Q: The target is a bacterial DUF5615 domain-containing protein: MRYLIDAQLPYMLAEVLKSKGYVVIYTDDLPEKDETSDTFIRQVSMRENRIVITKDSDFLDSYLLFGQPPRLLLVTTGNIKNRQLLDLFRNNIAMIDELFLVHAFIELTNNDYIVHE

The starting antibody Fv, with heavy (HC) and light (LC) chains each numbered sequentially, is: VH: QVQLVESGGGVVRPGRSLRLSCAASGFTFSKYHMNWVRQAPGKGLEWVAYIIGLTGTKYYRDSVKGRFTISRDDSKNTLYLQMNSLRTEDTAVYYCARKLYVKVGRGYFLAGMDVWGLGTTVTVSS VL: DIVMTQSPLSLSVTPGEPASISCRSSQSLLLDNGNNRLDWYLQKPGHSPQLLIYLASNRASGVPDRFSGSGSGTEYTLKISRVEAEDVGVYYCMQSSQTKYTFGQGTKLEIK

Here is the predicted structure of the unmutated complex.
């Protein structure tokens, strides 16, 4: 699957996912960099069919209301260390990626993942 | 059986307040977006407000923003509409309605309001 | 706000004959994901509204197949292939393409 990672998440997450063979864009790599608007992120996700990875509940609202982004991985881990966050992704991303074949909204918590839709 | 039951309507003078309630049963209330829709006597339908399931984000028509507050208590399966500074143009039957989720192909989409209550009547007159 | 304009505002139909109601929006209701965010509702005399069509063309559960919806962008149509006495009431379109919803003014259907 192809992913787009919101800049609220660590840049090293993009490297972890790339190392596992996934196609990934980090928002700071886009033309507007750290000023990339939520609207632009949604447009890129639609146009390039990318799963948005974010901690931001505004993306959840837009997904729930309009299906934009079309697929969402919401991270609700809170204030954990980057190493812990990266390990959650290392342990879970393969199953999560497979679930995105038939699901559109998955949440990653401190302990596990939850399939919402 | 999916059901919505409104209550709390009445007759009040302009400038007063009322609180409407909508009791939900037969479905997982917390997942659904909930709406208030009103209909003035002899008039068409008018959307008033909705509240998103899960996040609780609220949206209002402009004419009620700042006067009305939509809220929900998921532990009681109840939707509320607090109506302050009521005006005669707020006179209507108020309906509670849930937004439907449907699976279309691989995705789930918000669809229309599939379940409505019977309505509760609010009359604002001097 | 998106203005929804229905036509006709009233029609009388002989039972068994077709009926057609149109709804026009001041802005496109088509989202980038291909959804046309337009619904159709029927309010029978003395009843709450009921959903007929969602996302322009999908029949809601329990709605007879004589009802069909079509259209995209700014133009939408509800068709009833053979009107029955139980179809009497007021038909509304509604858009949900933005955070604020708006209804059309309604179309009253009567039996001749």
């Amino acid at each position: 699957m192809r992913y787009l990672i919101d800049a609220q998440l660590p840049y090293m997450l993009a490297e972890v996912l790339k190392s596992k063979g996934y196609v990934v864009i980090y928002t700071d790599d886009l033309p507007e960099k750290d000023e990339t608007s939520d609207t632009f992120i949604r447009q890129v996700s639609m146009r390039e069919n990318r799963i948005v990875i974010t901690k931001d509940s505004d993306f959840l609202d837009s997904y729930l209301l309009f299906g934009q982004p079309p697929r969402l991985l919401l991270v609700t881990t809170g204030n954990i260390k980057n190493r812990q966050l990266l390990d959650l992704f290392r342990n879970n991303i393969a199953m999560i990626d497979e679930l995105f074949l038939v699901h559109a909204f998955i949440e990653l918590t401190n302990n596990d993942y939850i399939v919402h839709e | 059986q999916v059901q919505l039951v409104e209550s709390g309507g009445g007759v009040v003078r302009p400038g007063r307040s009322l609180r409407l309630s909508c009791a939900a049963s037969g479905f997982t209330f917390s997942k659904y977006h909930m709406n208030w829709v009103r209909q003035a006597p002899g008039k068409g339908l008018e959307w008033v407000a909705y509240i998103i399931g899960l996040t609780g984000t609220k949206y209002y028509r402009d004419s009620v923003k700042g006067r009305f507050t939509i809220s929900r208590d998921d532990s009681k399966n109840t939707l509320y509409l607090q109506m302050n500074s009521l005006r005669t143009e707020d006179t209507a039957v108020y309906y509670c309605a849930r937004k439907l989720y449907v699976k279309v192909g691989r995705g789930y989409f918000l669809a229309g309001m599939d379940v409505w209550g019977l309505g509760t009547t609010v009359t604002v007159s001097s | 706000d998106i203005v929804m304009t229905q036509s006709p505002l009233s029609l009388s139909v002989t039972p068994g004959e077709p009926a057609s109601i149109s709804c026009r929006s001041s802005q496109s209701l088509l989202l980038d994901n291909g959804n046309n965010r337009l619904d159709w509702y029927l309010q029978k005399p003395g009843h709450s509204p009921q959903l007929l069509i969602y996302l322009a063309s999908n029949r809601a559960s329990g709605v007879p197949d004589r009802f069909s919806g079509s259209g995209s962008g700014t133009e939408y149509t509800l068709k009833i292939s053979r009107v029955e006495a139980e179809d009497v009431g007021v038909y509304y379109c509604m858009q949900s393409s933005q955070t604020k919803y708006t209804f059309g003014q309604g179309t009253k259907l009567e039996i001749k």

A: All structures and binding outcomes here are computed predictions rather than laboratory measurements.

Q: What does HC Leu54Tyr do in CDR-H2?

A: Predicted affinity holds steady, so the start remains the running best. Leucine rests on target Leu64, whereas tyrosine meets target Leu60 and hydrogen-bonds to Glu107, apparently an even trade.

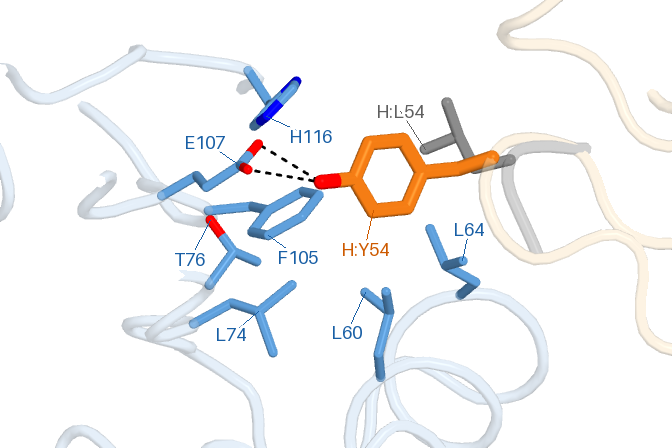
HC Leu54Tyr near target Leu60, Leu64 and Glu107, with the old side chain gray, the new one orange and target residues blue. These views use one predicted model apiece and draw its polar contacts as dashes; the text follows the consensus of the predictions, so the two can differ.

Q: And HC Leu110Phe, in CDR-H3?

A: Predicted affinity rises, making this the running best. The ring only grazes target Leu64 and Leu65, which leucine packed against, so local packing does not explain the gain. Changes elsewhere may: LC Leu31, Asp32 and Asn33 all pick up target Gln68, though LC Arg37 stops packing against target Phe66.

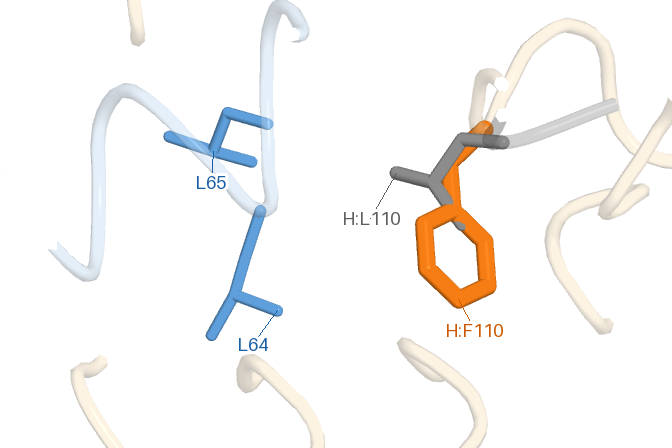
HC Leu110Phe with target Leu64 and Leu65.

Q: What about LC Leu31Phe, in CDR-L1?

A: Predicted affinity falls sharply. Leucine lies against target Phe66 and Gln68, but with phenylalanine no reliable binding arrangement emerges. The site may need leucine's particular shape.

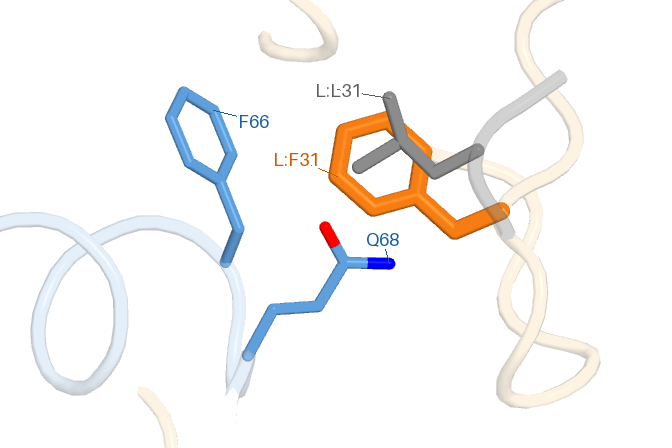
LC Leu31Phe with target Phe66 and Gln68.

Q: How does HC Gly107Thr fare in CDR-H3?

A: Predicted affinity is about level, and glycine stays. It has no stable contact, while threonine brushes target Gly67 and Pro70. Meanwhile, HC His33 loses target Leu64 and HC Tyr59 loses target Leu65, perhaps offsetting any benefit.

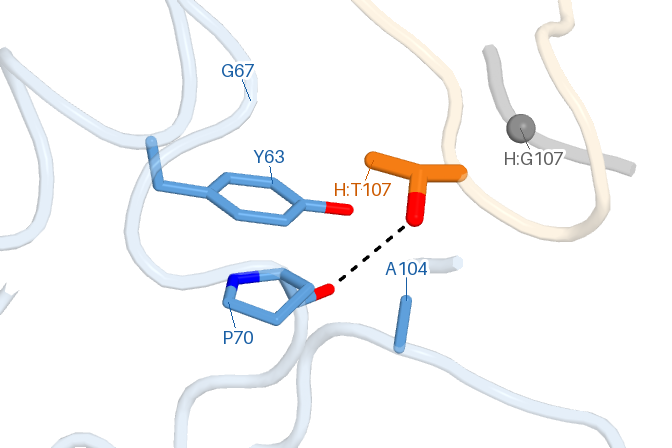
HC Gly107Thr near target Gly67 and Pro70, with the old binder superimposed on the new pose.

Q: What comes of HC Thr55Phe + LC Leu31Asn + LC Asn35Met?

A: A steep fall in predicted affinity. In the running best, HC Thr55 touches target Leu60 and hydrogen-bonds to Asp61, LC Leu31 meets target Phe66 and Gln68, and LC Asn35 skims that Phe66. The variant cannot be placed with confidence, and no single mutation can be blamed.

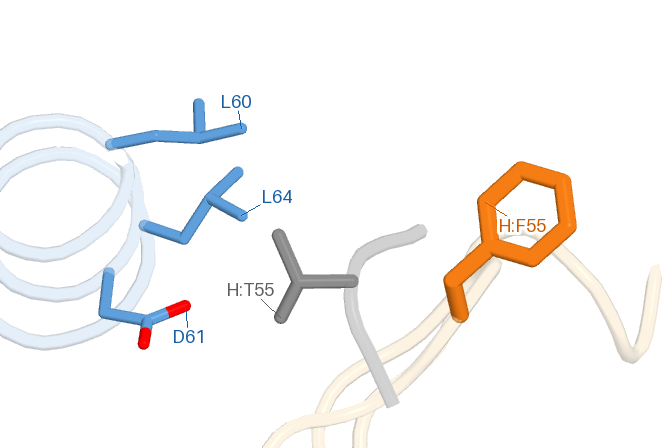
HC Thr55Phe near target Leu60 and Asp61, with the variant superimposed on the earlier pose.

Q: And HC Tyr101Leu + HC Gly107Thr + LC Arg37Met?

A: Predicted affinity rises, and all three enter the running best. HC Thr107 now nestles against target Tyr63 and Gly67 and hydrogen-bonds to the Pro70 backbone. Its neighbours join in, HC Arg106 reaching target Leu101 and the HC Tyr108 backbone bonding to target Tyr63.

In exchange, HC Leu101 lacks tyrosine's hydrogen bond to target Glu117, and LC Met37 replaces a bond to the target Leu65 backbone with faint contacts to Leu65 and Phe66. Threonine alone made little difference, so the gain seems to need one or both accompanying mutations.

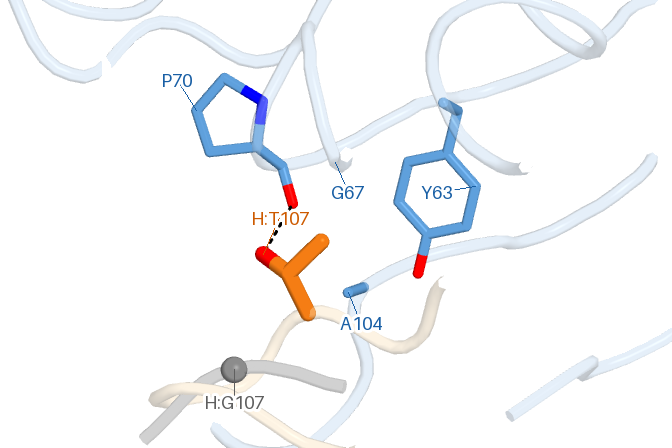
HC Gly107Thr near target Tyr63, Gly67 and Pro70, with the old binder superimposed on the new pose.

Q: What happens with HC His33Leu + HC Leu101Tyr?

A: The pair becomes the running best as predicted affinity rises. The restored tyrosine leans on target Glu117, where leucine had no lasting contact. In CDR-H1, HC residue 33 only grazes target Leu65 before and after, and elsewhere HC Ile52 loses target Leu64. The Glu117 contact may help, but neither mutation is assessed alone.

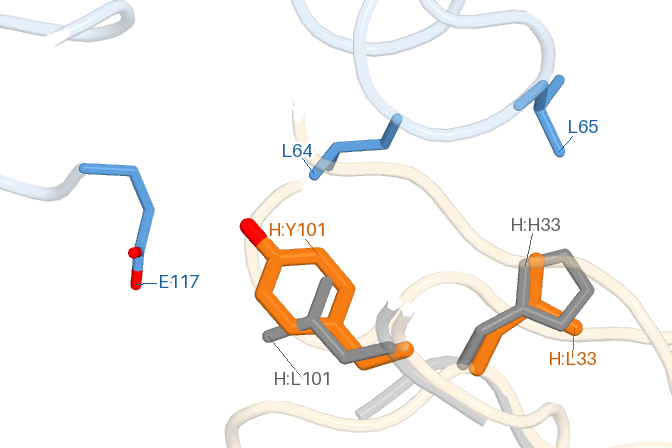
HC His33Leu + HC Leu101Tyr with target Leu64, Leu65 and Glu117.

Q: How about HC Ile52Phe + LC Leu31Ser?

A: Predicted affinity falls a long way. HC Phe52 keeps isoleucine's contacts with target Asp61 and Leu65 and adds Leu64, while LC Ser31 abandons target Phe66 for a hydrogen bond to Gln68. Losing nonpolar cover on Phe66 may outweigh the added contacts, though the bulkier HC residue could also contribute.

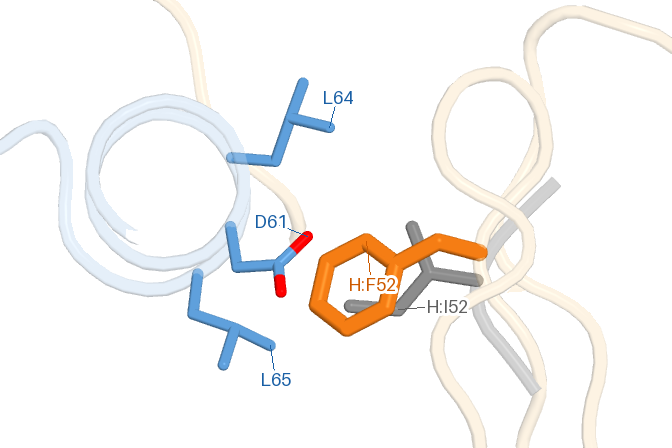
HC Ile52Phe with target Asp61, Leu64 and Leu65.

Q: And HC Leu54Arg + HC Thr55Ser + HC Tyr101Phe?

A: Predicted affinity hardly moves, and none is kept. Arginine exchanges packing against target Leu64 for a salt bridge to Glu117. Serine preserves the hydrogen bond to target Asp61 without threonine's packing, and phenylalanine touches target Leu64 as well as Glu117. Gains and losses plausibly cancel.

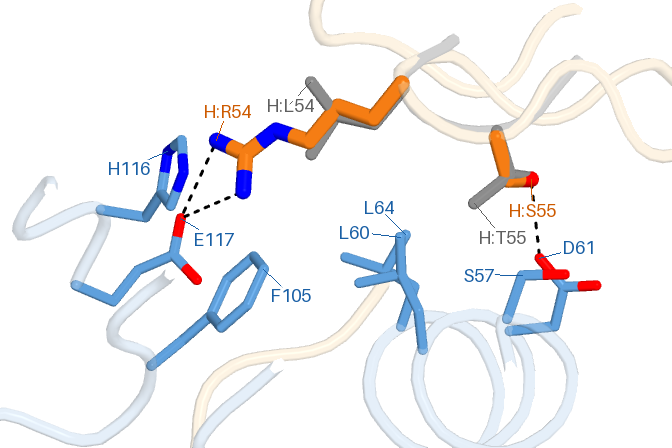
HC Leu54Arg + HC Thr55Ser with target Leu60, Asp61, Leu64 and Glu117.

Q: What does HC Tyr108Val + HC Phe109Asn + LC Asp32Ser give?

A: Predicted affinity falls. HC Phe109 spans target Leu64, Phe66 and Gly67, whereas asparagine reaches only Phe66. Valine retains target Glu117 and adds Tyr63, and LC residue 32 still hydrogen-bonds to target Gln68. Removing a broad ring from a nonpolar patch is a likely cost, though it is not isolated.

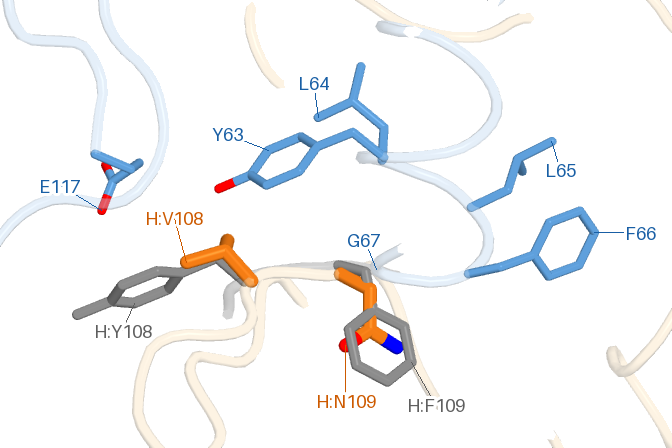
HC Tyr108Val + HC Phe109Asn with target Tyr63, Leu64, Phe66 and Glu117.

Q: What about HC Ile52Tyr + LC Leu31Tyr?

A: There is a large fall in predicted affinity, with no dependable model of the complex. Isoleucine sat against target Asp61 and Leu65, and leucine against target Phe66. Tyrosine may fit poorly at either site or both.

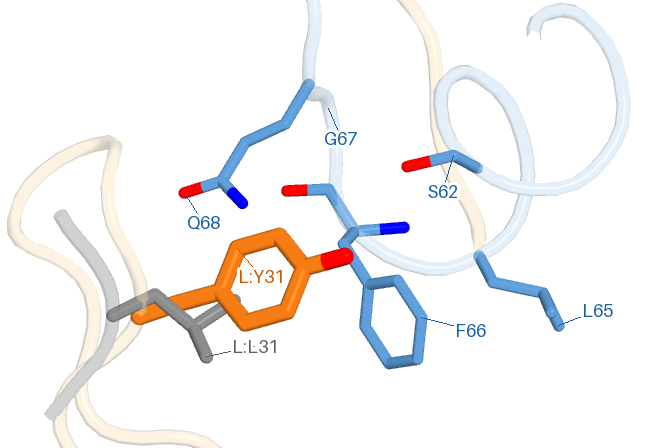
LC Leu31Tyr near target Phe66 and Gln68, with the variant superimposed on the earlier pose.

Q: And HC Thr57Arg, in CDR-H2?

A: Predicted affinity is essentially unchanged, so threonine stays. Its hydrogen bond to target Asp61 gives way to salt bridges with Asp58 and Asp61. The cost of stripping water from these charges may cancel their attraction.

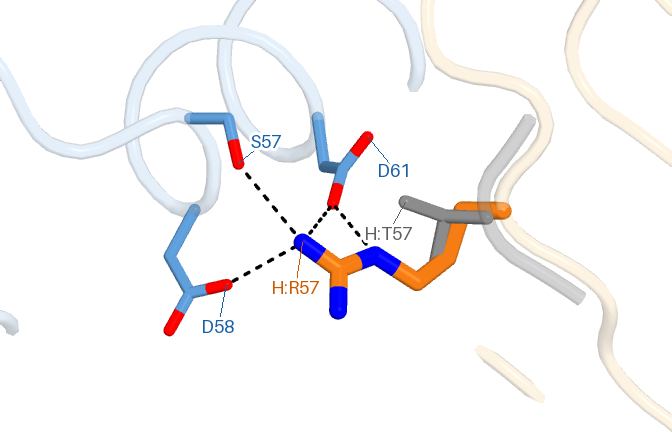
HC Thr57Arg with target Asp58 and Asp61.

Q: How does HC Tyr108Arg do in CDR-H3?

A: It roughly matches the running best in predicted affinity and is not adopted. Both side chains lie against target Glu117, and arginine's backbone bonds to target Tyr63. No salt bridge appears, which may be why the charge adds little.

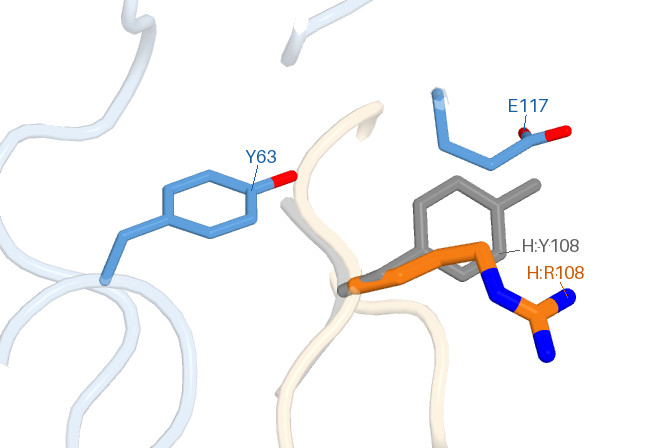
HC Tyr108Arg with target Tyr63 and Glu117.

Q: What follows from HC Leu33Gly + HC Thr55Ser?

A: Predicted affinity falls steeply. Glycine loses a faint touch on target Leu65, while serine keeps the bond to target Asp61 but sheds packing there and on Leu60. That serine was tolerated in another combination, so suspicion rests on glycine, which might leave a cavity or loosen the loops. The contacts alone do not explain so large a fall.

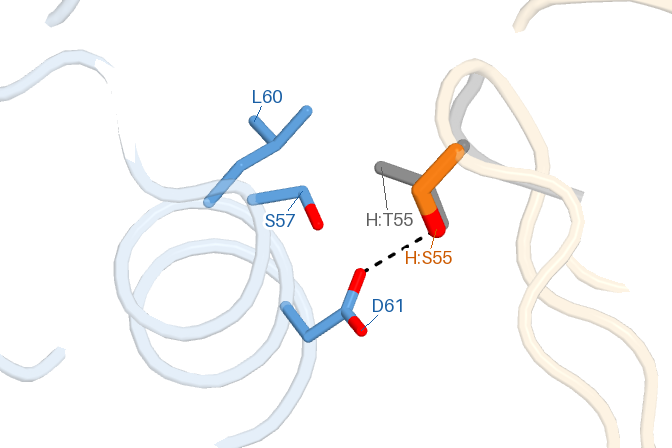
HC Thr55Ser with target Leu60 and Asp61.

Q: And HC Thr55Trp + HC Tyr108Phe + LC Asn33Val?

A: Here predicted affinity falls. Tryptophan reaches target Leu60, Leu74 and Thr76 but forfeits the hydrogen bond to Asp61. Valine still meets target Met46 and Gln68 but lacks asparagine's bond to the Phe66 backbone, and phenylalanine keeps target Glu117. The extra packing seems not to repay the lost bonds.

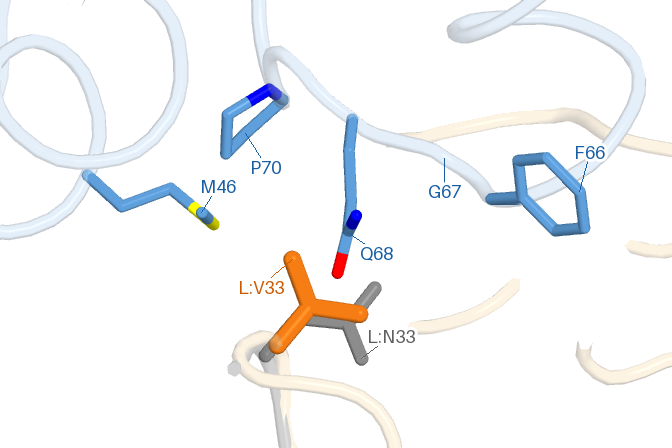
LC Asn33Val with target Met46, Phe66 and Gln68.

Q: What does HC Tyr101Phe do alone?

A: Predicted affinity stays about the same, and tyrosine remains. Phenylalanine keeps target Glu117 and adds Leu64, suggesting the hydroxyl is dispensable.

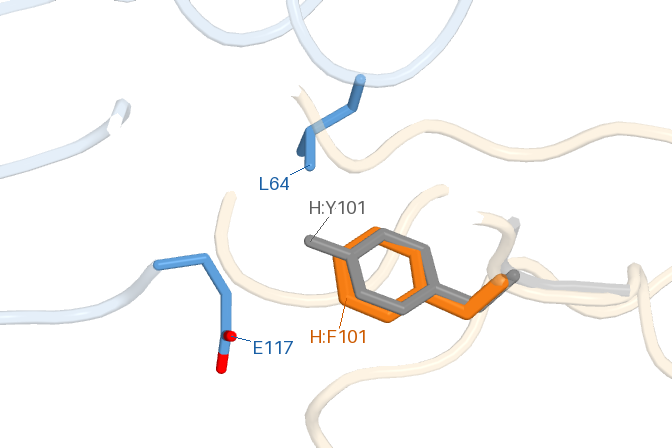
HC Tyr101Phe with target Leu64 and Glu117.

Q: How about HC Thr55Asp + LC Asp32Ser + LC Ser97Val?

A: Predicted affinity falls heavily, and the antibody sits differently. HC residue 55 loses target Leu60 and Asp61, and LC residue 32 moves from target Gln68 to the Asn111 backbone. In CDR-L3, LC residue 97 brushes target Met95 instead of Phe66. Repulsion between the new aspartate and target Asp61 is one possible cause.

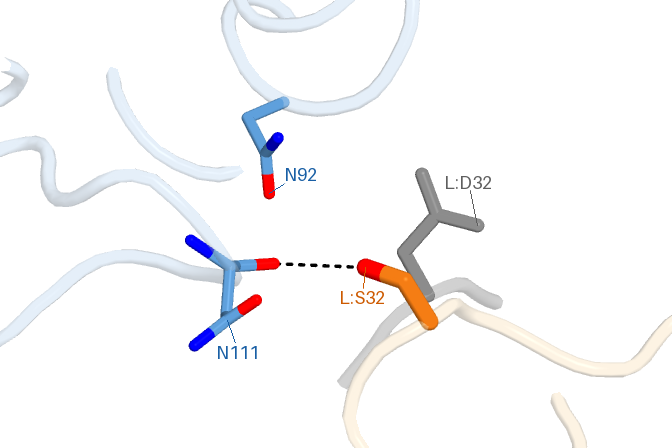
LC Asp32Ser near target Asn92 and Asn111, with the old binder superimposed on the new pose.

Q: Which variant ranks best overall?

A: The one carrying HC His33Leu + HC Gly107Thr + HC Leu110Phe + LC Arg37Met. Its predicted affinity is far above the start's, and its interface is confidently modelled. Its sequence is: VH: QVQLVESGGGVVRPGRSLRLSCAASGFTFSKYLMNWVRQAPGKGLEWVAYIIGLTGTKYYRDSVKGRFTISRDDSKNTLYLQMNSLRTEDTAVYYCARKLYVKVGRTYFFAGMDVWGLGTTVTVSS VL: DIVMTQSPLSLSVTPGEPASISCRSSQSLLLDNGNNMLDWYLQKPGHSPQLLIYLASNRASGVPDRFSGSGSGTEYTLKISRVEAEDVGVYYCMQSSQTKYTFGQGTKLEIK

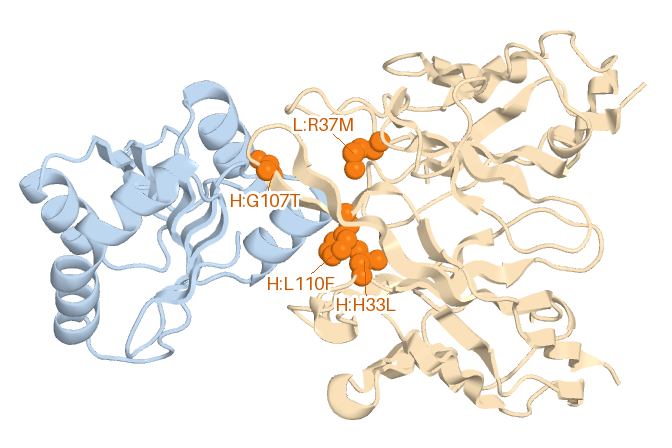
The whole final complex, with the target pale blue, the binder pale orange and side chains differing from the start as orange spheres.

Q: What does this target want from a binder?

A: The predictions favor nonpolar cover for its helical Leu64, Leu65 and Phe66, supplied by aliphatic HC Ile52, HC Leu54 and LC Leu31 and aromatic HC Tyr50, Phe109 and Phe110. Around that patch they favor hydrogen bonds: a small hydroxyl residue at HC 55 for target Asp61, LC Asn33 for target Phe66 and Gln68, and HC Thr107, in the company of LC Met37, for the target Pro70 backbone. Either tyrosine or phenylalanine at HC 101 suits target Glu117.

HC 54, 57 and 108 tolerate change, but added salt bridges bring no clear predicted gain. Every variant replacing LC Leu31 ranks far lower. On evidence from combinations only, the predictions also disfavor glycine at HC 33, aromatics at HC 52, bulk or negative charge at HC 55, and losing the ring at HC 109.